# Side-chain swaps in a nanobody against a Spirochaetota carrier domain-containing protein

The target is a carrier domain-containing protein from Spirochaetota: MNPSEKDIEQFIIIRDIISKVTKINKDEIMINSRLYEELKVDPFYSAEIKLLIEEAFHVAINDIEVMNVANIRDIIEIVNEYLQSPDSDFD

The starting nanobody, numbered sequentially like the target: QVQLVESGGGVVQPGRSLRLSCAASGSLSDVYVMGWYRQAPGKQRELVASINIVFDYTNYADSVKGRFTISRDNSKNTMYLQMNSLKPEDTAVYYCYAKELTVVSGRVPRYTEYWGQGTQVTVSS

Predicted structure:
């Protein structure tokens, strides 16, 4: 399934959040880049990154789901799951 | 800004191969698609091949599928179009292009397209 332009927008938003918080050059951050193993993102910043992603997409992401994230592709899948959710508590 | 410079065009006989190169420079962080369009005399510009840089998938026009291959180097600064089994119908000016998406908080996303000057490919006996 080919990604939509929406998926590309989500990638850029998430990449820029990670770059801003961690100071990693956004040119080094790819959709499949391993956040911790390759990019060496300090897990200390995970809570701030999650909060900024939640604010940008108007979603509330389960903390357990964030702990298993390897890359931005995983984050996009999680965000899209919540955006399609009928759960009105977050709308 | 993104600047694109094509090279590798020329005159070849049918059945032969050419490899086009597109050198990209400037601020490439927000480029999400690169590709090739072509325009034959009297015709509209048409997509030949593209690569989505974010998701790493390729797309080809039906007329070139199986004969042409798009690729890029590890630096992402140079894109290639390998053109095999060339036909007279492939005669055109080939343009490299790039699509940029800029997202700034509180603003509508901005889409920008960049084009090279073109390189002539002529397939004739």
């Amino acid at each position: 399934m080919n990604p939509s332009e929406k998926d590309i927008e989500q990638f850029i938003i998430i990449r820029d959040i990670i770059s801003k918080v961690t100071k990693i050059n956004k040119d080094e951050i790819m959709i499949n880049s391993r956040l911790y193993e390759e990019l060496k993102v300090d897990p200390f910043y995970s809570a701030e990154i999650k909060l900024l992603i939640e604010e940008a997409f108007h979603v509330a992401i389960n903390d357990i789901e964030v702990m298993n994230v390897a890359n931005i592709r995983d984050i996009i899948e999680i965000v899209n799951e919540y955006l399609q959710s009928p759960d009105s508590d977050f709308d | 800004q993104v600047q694109l410079v094509e090279s590798g065009g020329g005159v070849v006989q049918p059945g032969r191969s050419l490899r086009l190169s597109c050198a990209a420079s400037g601020s490439l962080s927000d480029v999400y698609v690169m590709g090739w369009y072509r325009q034959a005399p009297g015709k509209q510009r048409e997509l030949v091949a593209s690569i989505n840089i974010v998701f790493d998938y390729t797309n080809y026009a039906d007329s070139v599928k199986g004969r042409f291959t798009i690729s890029r180097d590890n630096s992402k600064n140079t894109m290639y179009l390998q053109m095999n089994s060339l036909k007279p119908e492939d005669t055109a000016v080939y343009y490299c292009y790039a699509k940029e998406l800029t997202v700034v908080s509180g603003r509508v996303p901005r889409y920008t397209e960049y084009w090279g000057q073109g390189t002539q490919v002529t397939v004739s006996s």

All structures and binding effects described here are computed, and none is measured.

## Trial 1: N to E at position 52

Swapping N to E at position 52, in CDR2, gives a large predicted gain. The asparagine only grazes target I8, whereas the longer glutamate rests against both P3 and I8, so reach may matter more than charge. Binder Y32 also gains a hydrogen bond to target E5. This design becomes the parent sequence.

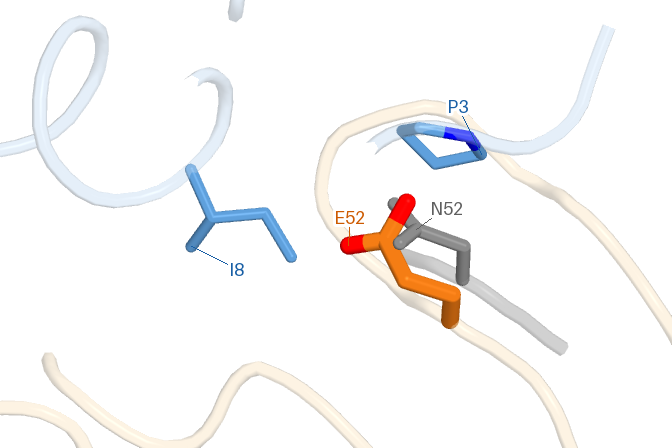
N to E at position 52 beside target P3 and I8, with the old side chain gray, the new one orange and target residues blue. Only one of the repeated predictions is pictured each time, with dashes for its possible hydrogen bonds; only those that persist from model to model count as bonds in the text.

## Trial 2: Y to D at position 32, Y to R at position 57

With Y to D at position 32 (CDR1) and Y to R at position 57 (CDR2), computed binding goes down sharply. In the parent sequence, Y32 meets target E5 and I8, while Y57 meets N2 and P3. The variant has no reliable pose, and either swap could be responsible. Both are dropped.

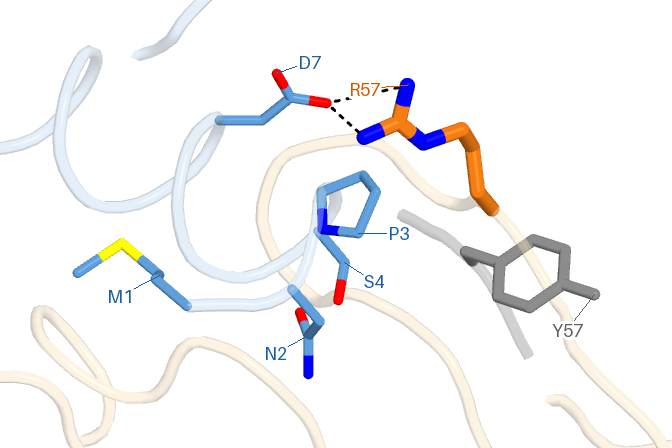
Y to R at position 57, with target M1, N2, P3, S4 and D7.

## Trial 3: P to N at position 109, Y to N at position 111

Two CDR3 swaps, P to N at position 109 and Y to N at position 111, reduce predicted binding. Proline lay against target E9, and tyrosine against E5 with a hydrogen bond to E9. The asparagines keep only a glancing touch on E5, probably covering too little surface, although binder V103 picks up E9. Neither is kept.

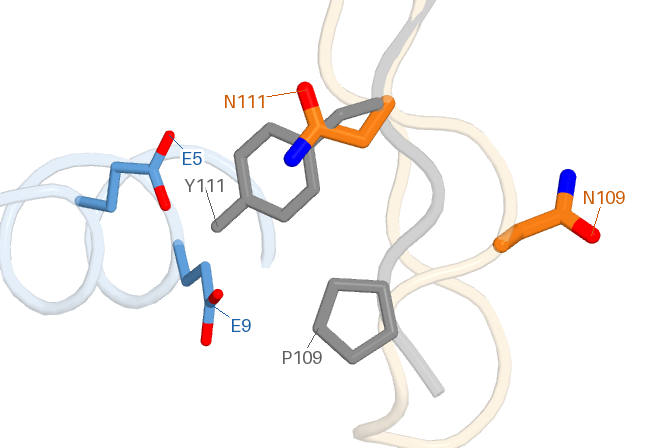
The asparagine swaps at positions 109 and 111, with target E5 and E9.

## Trial 4: S to T at position 29, F to N at position 55

The variant with S to T at position 29 (CDR1) and F to N at position 55 (CDR2) is expected to be a much weaker binder. Binder S29 had hydrogen bonded to target R15 and D27, and F55 had nestled among P3, D7, I8, I31 and R73. No credible pose remains. Losing the ring is a plausible but unisolated cause, and the parent sequence stands.

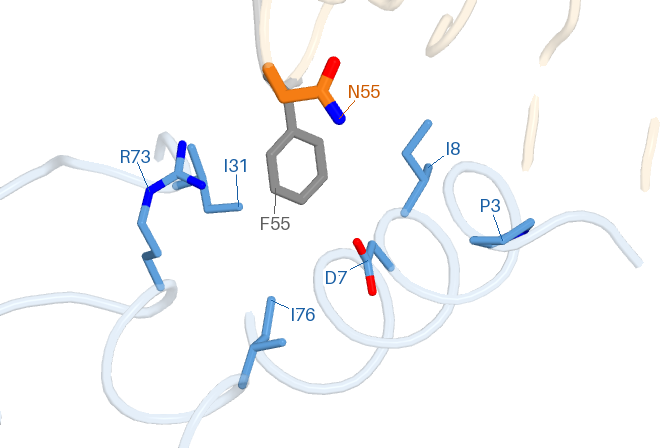
F to N at position 55, with target P3, D7, I8, I31, R73 and I76.

## Trial 5: V to L at position 54

V to L at position 54, in CDR2, brings a large predicted loss. Valine sits against hydrophobic target residues I8, F11 and I31. Leucine is also nonpolar, yet yields no dependable pose, which suggests its longer shape fits poorly. Valine stays.

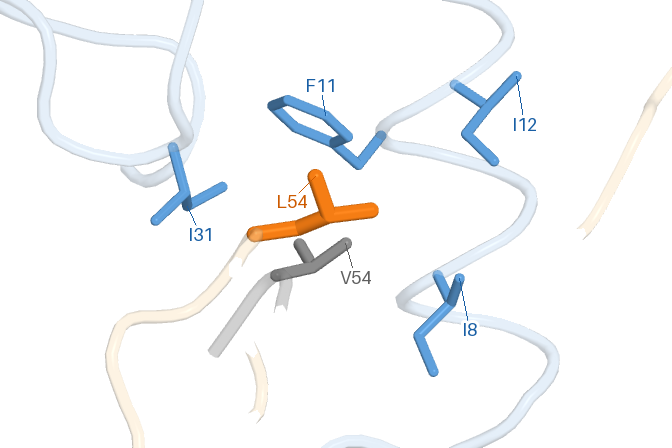
V to L at position 54, with target I8, F11, I12 and I31.

## Trial 6: V to I at position 33, V to L at position 103

After V to I at position 33 (CDR1) and V to L at position 103 (CDR3), predicted binding is essentially unchanged. Position 33 makes no lasting target contact with either residue, and leucine at 103 covers target I12 and I13 as valine did. The parent sequence is retained.

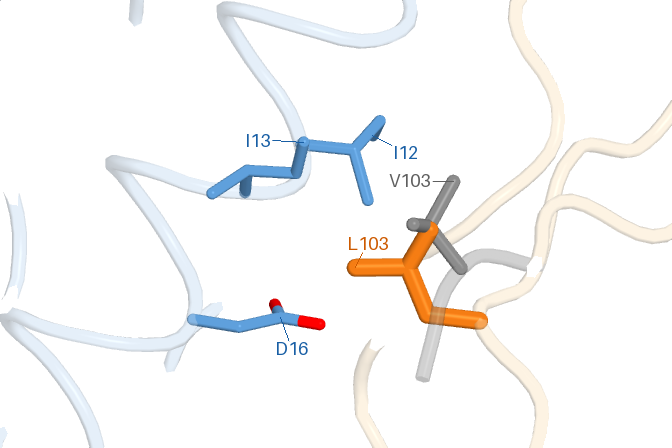
V to L at position 103, with target I12, I13 and D16.

## Trial 7: D to E at position 30

Computed binding goes down with D to E at position 30, in CDR1. Both acids form salt bridges with target R15 and K26. However, glutamate brings its charge near target D16, and binder S29 loses its hydrogen bond to D27. The extra length seems to disturb this polar cluster, and aspartate stays.

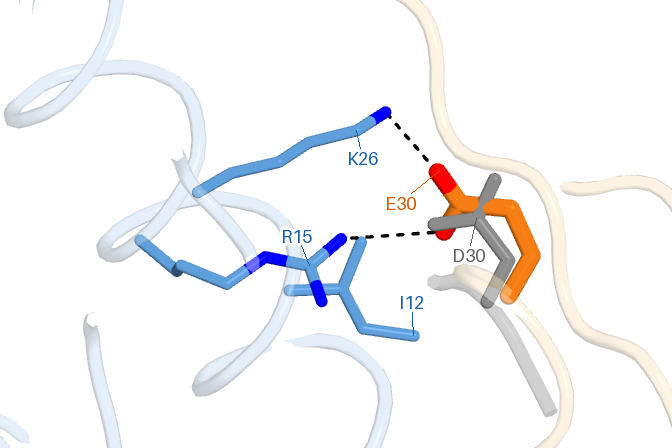
D to E at position 30, with target I12, R15 and K26.

## Trial 8: S to N at position 29, D to E at position 30

Combining S to N at position 29 with D to E at position 30 greatly reduces predicted binding. These binder positions had engaged target R15, K26 and D27, but now the complex cannot be placed with confidence. Glutamate alone cost less, so asparagine probably adds to the damage. Both are discarded.

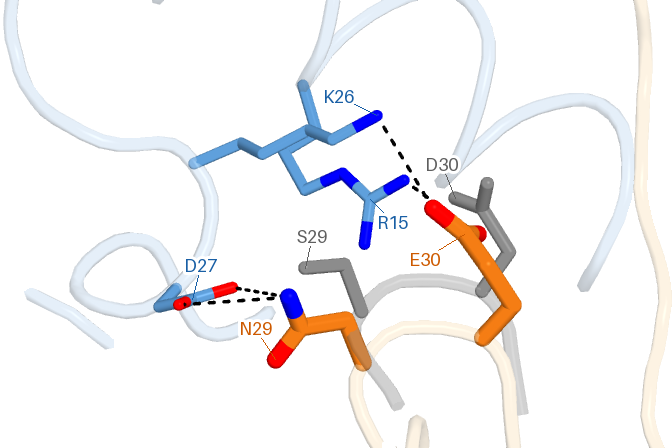
S to N at position 29 and D to E at position 30, with target R15, K26 and D27.

## Trial 9: V to G at position 54

With V to G at position 54, computed binding drops steeply. Glycine has no side chain to offer target I8, F11 and I31, and no reliable pose emerges. Together with the leucine result, this suggests a site that needs filling but has little spare room. Valine remains.

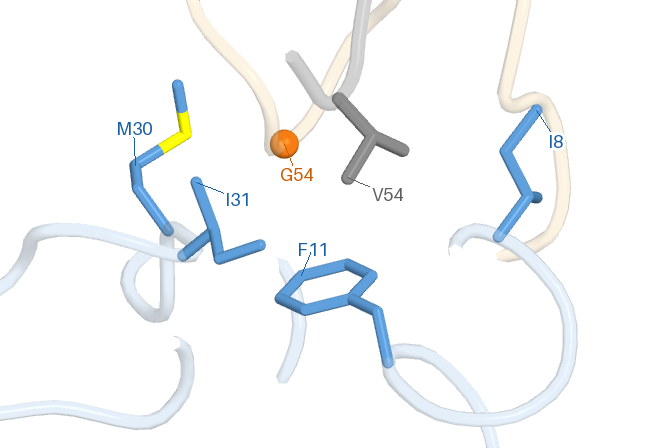
V to G at position 54, with target I8, F11, M30 and I31.

## Trial 10: F to I at position 55

F to I at position 55 is expected to make a far weaker binder. The ring had spanned target P3, D7, I8, I31 and R73, whereas isoleucine gives no trustworthy pose. Hydrophobicity alone appears insufficient without a broad, flat shape, and phenylalanine is kept.

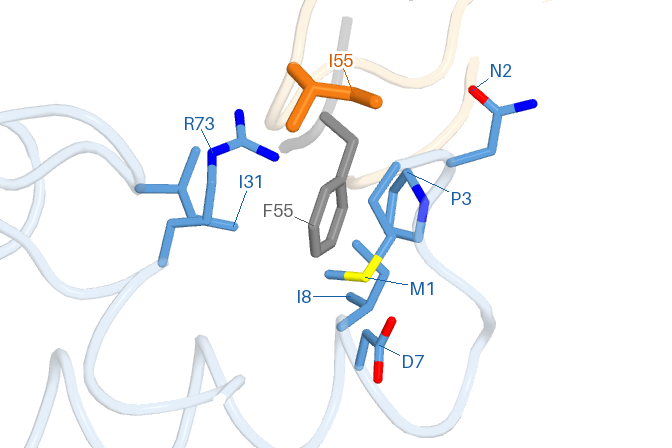
F to I at position 55, with target M1, N2, P3, D7, I8, I31 and R73.

## Trial 11: D to W at position 30, P to R at position 109

A large predicted loss follows D to W at position 30 and P to R at position 109. Tryptophan cannot replace the salt bridges to target R15 and K26. Arginine might pair with target E9, where proline lay, but the pose is too uncertain to tell. Neither swap is adopted.

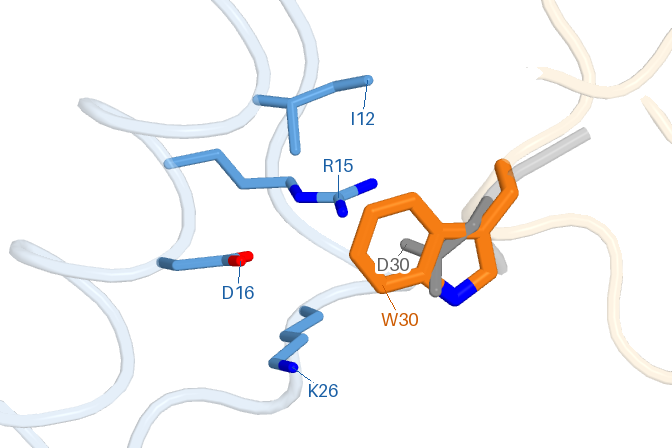
D to W at position 30, with target I12, R15, D16 and K26.

## Trial 12: G to L at position 106, P to L at position 109

G to L at position 106 and P to L at position 109, both in CDR3, improve predicted binding. Glycine had no stable contact, but L106 reaches target I17, E55 and A56, while L109 adds I13 to the E9 contact. Binder V103 gains target D16, and R107 hydrogen bonds to the backbone of E55.

The wider nonpolar coverage apparently outweighs losing the bond from binder Y32 to E5 and the contact of L101 with I8. Both leucines enter the parent sequence, with their separate contributions unknown.

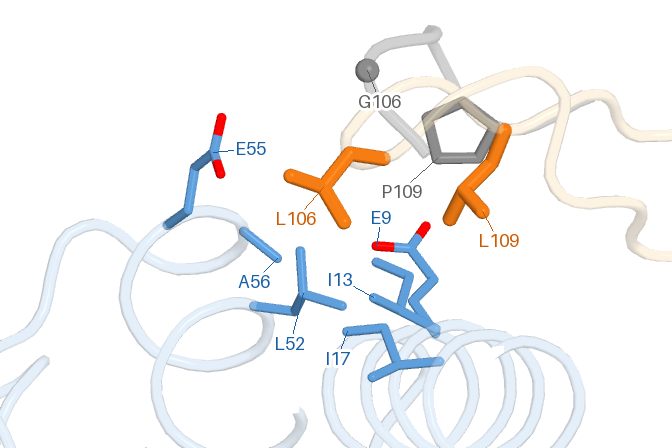
The leucine swaps at positions 106 and 109, with the old binder laid onto the new pose near target E9, I13, I17, L52, E55 and A56.

## Trial 13: D to L at position 30, Y to K at position 111

Predicted binding is reduced by D to L at position 30 with Y to K at position 111. Leucine merely brushes target R15 and K26, giving up the salt bridges. Lysine forms new ones with target E5 and E9 in place of tyrosine's packing and hydrogen bonds, but the pair is a net loss and is dropped.

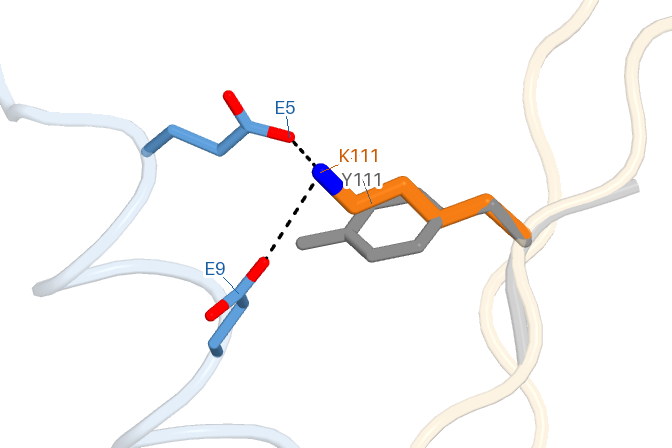
Y to K at position 111, with target E5 and E9.

## Trial 14: S to Y at position 29

S to Y at position 29 gives a predicted loss. Tyrosine keeps the backbone hydrogen bond to target R15 and the hydrogen bond to D27, and adds packing against D27. These contacts do not explain the decline. Serine stays.

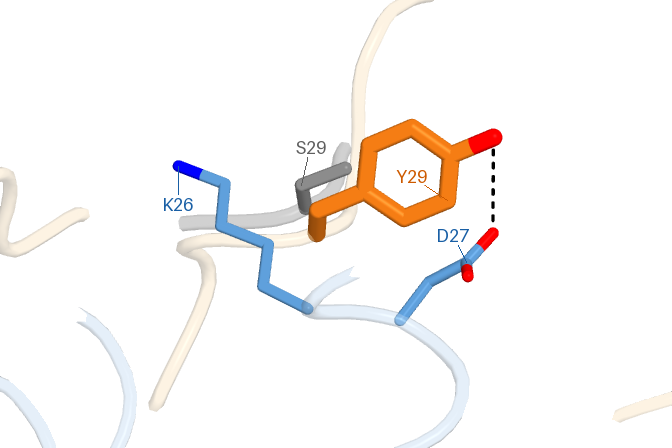
S to Y at position 29, with target K26 and D27.

## Trial 15: E to N at position 52, L to I at position 109

With E to N at position 52 and L to I at position 109, computed binding goes down substantially. Asparagine loses target P3 and only skims I8, while isoleucine keeps I13 but loses E9. Binder F55 and V103 lose target R73 and D16, respectively, and binder D30 comes near the like-charged D16. The result agrees with trial 1, though isoleucine may contribute. The parent sequence stands.

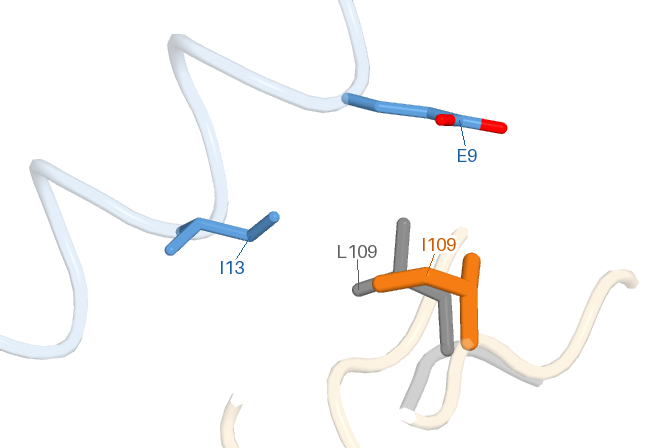
L to I at position 109, with target E9 and I13.

## Trial 16: L to F at position 101

L to F at position 101, in CDR3, causes a large predicted loss. The ring adds target E5 and I8 to leucine's E9 and I12, and binder Y32 and K99 also gain contacts. However, binder S29 loses its hydrogen bonds to R15 and D27, and F55 leaves P3. The bulk seems to shift the nanobody away from established contacts, and leucine is retained.

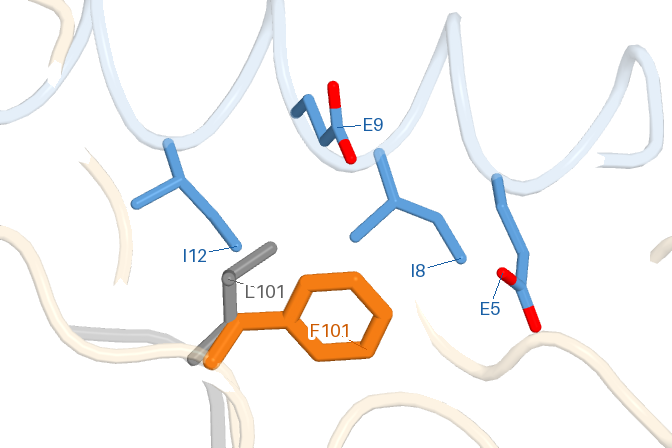
L to F at position 101, with target E5, I8, E9 and I12.

## Trial 17: Y to I at position 57, R to S at position 107

The variant with Y to I at position 57 (CDR2) and R to S at position 107 (CDR3) is expected to be a stronger binder. Isoleucine keeps target P3 but releases M1 and N2. Serine keeps A56 but gives up arginine's hydrogen bonds to E55 and H58, and binder Y111 stops packing against E5. The thinner contacts do not account for the gain, and neither swap is isolated. Both are carried forward.

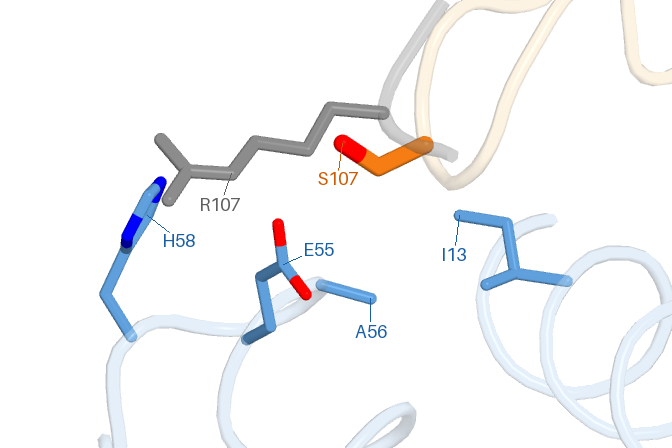
R to S at position 107, with target I13, E55, A56 and H58.

## The final design

The best design overall carries E52, I57, L106, S107 and L109: QVQLVESGGGVVQPGRSLRLSCAASGSLSDVYVMGWYRQAPGKQRELVASIEIVFDITNYADSVKGRFTISRDNSKNTMYLQMNSLKPEDTAVYYCYAKELTVVSLSVLRYTEYWGQGTQVTVSS

Its predicted binding is greatly improved over the start, with moderate confidence in the modelled interface.

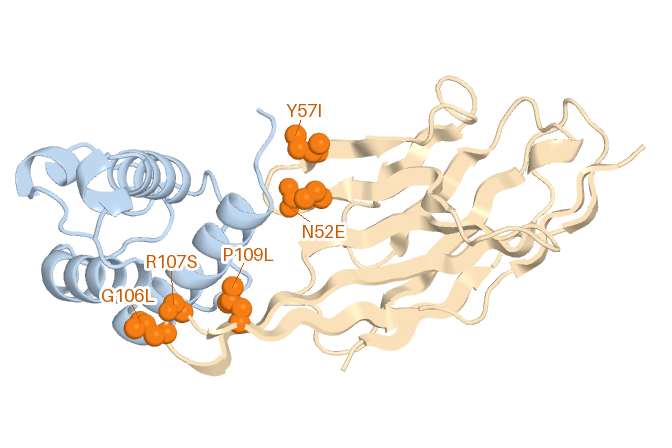
The final complex, with the target pale blue, the binder pale orange and the side chains that differ from the start as orange spheres.

## What this target wants from a binder

Around target I8, F11 and I31, the predictions favor a close nonpolar fit: compact V54 and aromatic F55, with E52 reaching I8 nearby. At target R15, K26 and D27, they favor small, polar S29 and the short acid D30.

In CDR3, they favor medium aliphatic side chains: L101 on target E9 and I12, V or L at position 103 on I12, L106 on I17, E55 and A56, and L109 on E9 and I13. Binder Y111 supplies hydrogen bonds to target E5 and E9. The support for L106 with L109, and for I57 with S107, applies to each as a pair.

The predictions argue against resizing position 54, removing the ring at 55, enlarging 29 or 101, and lengthening or neutralizing the acid at 30. Added contacts alone are a poor guide, especially when they displace existing ones.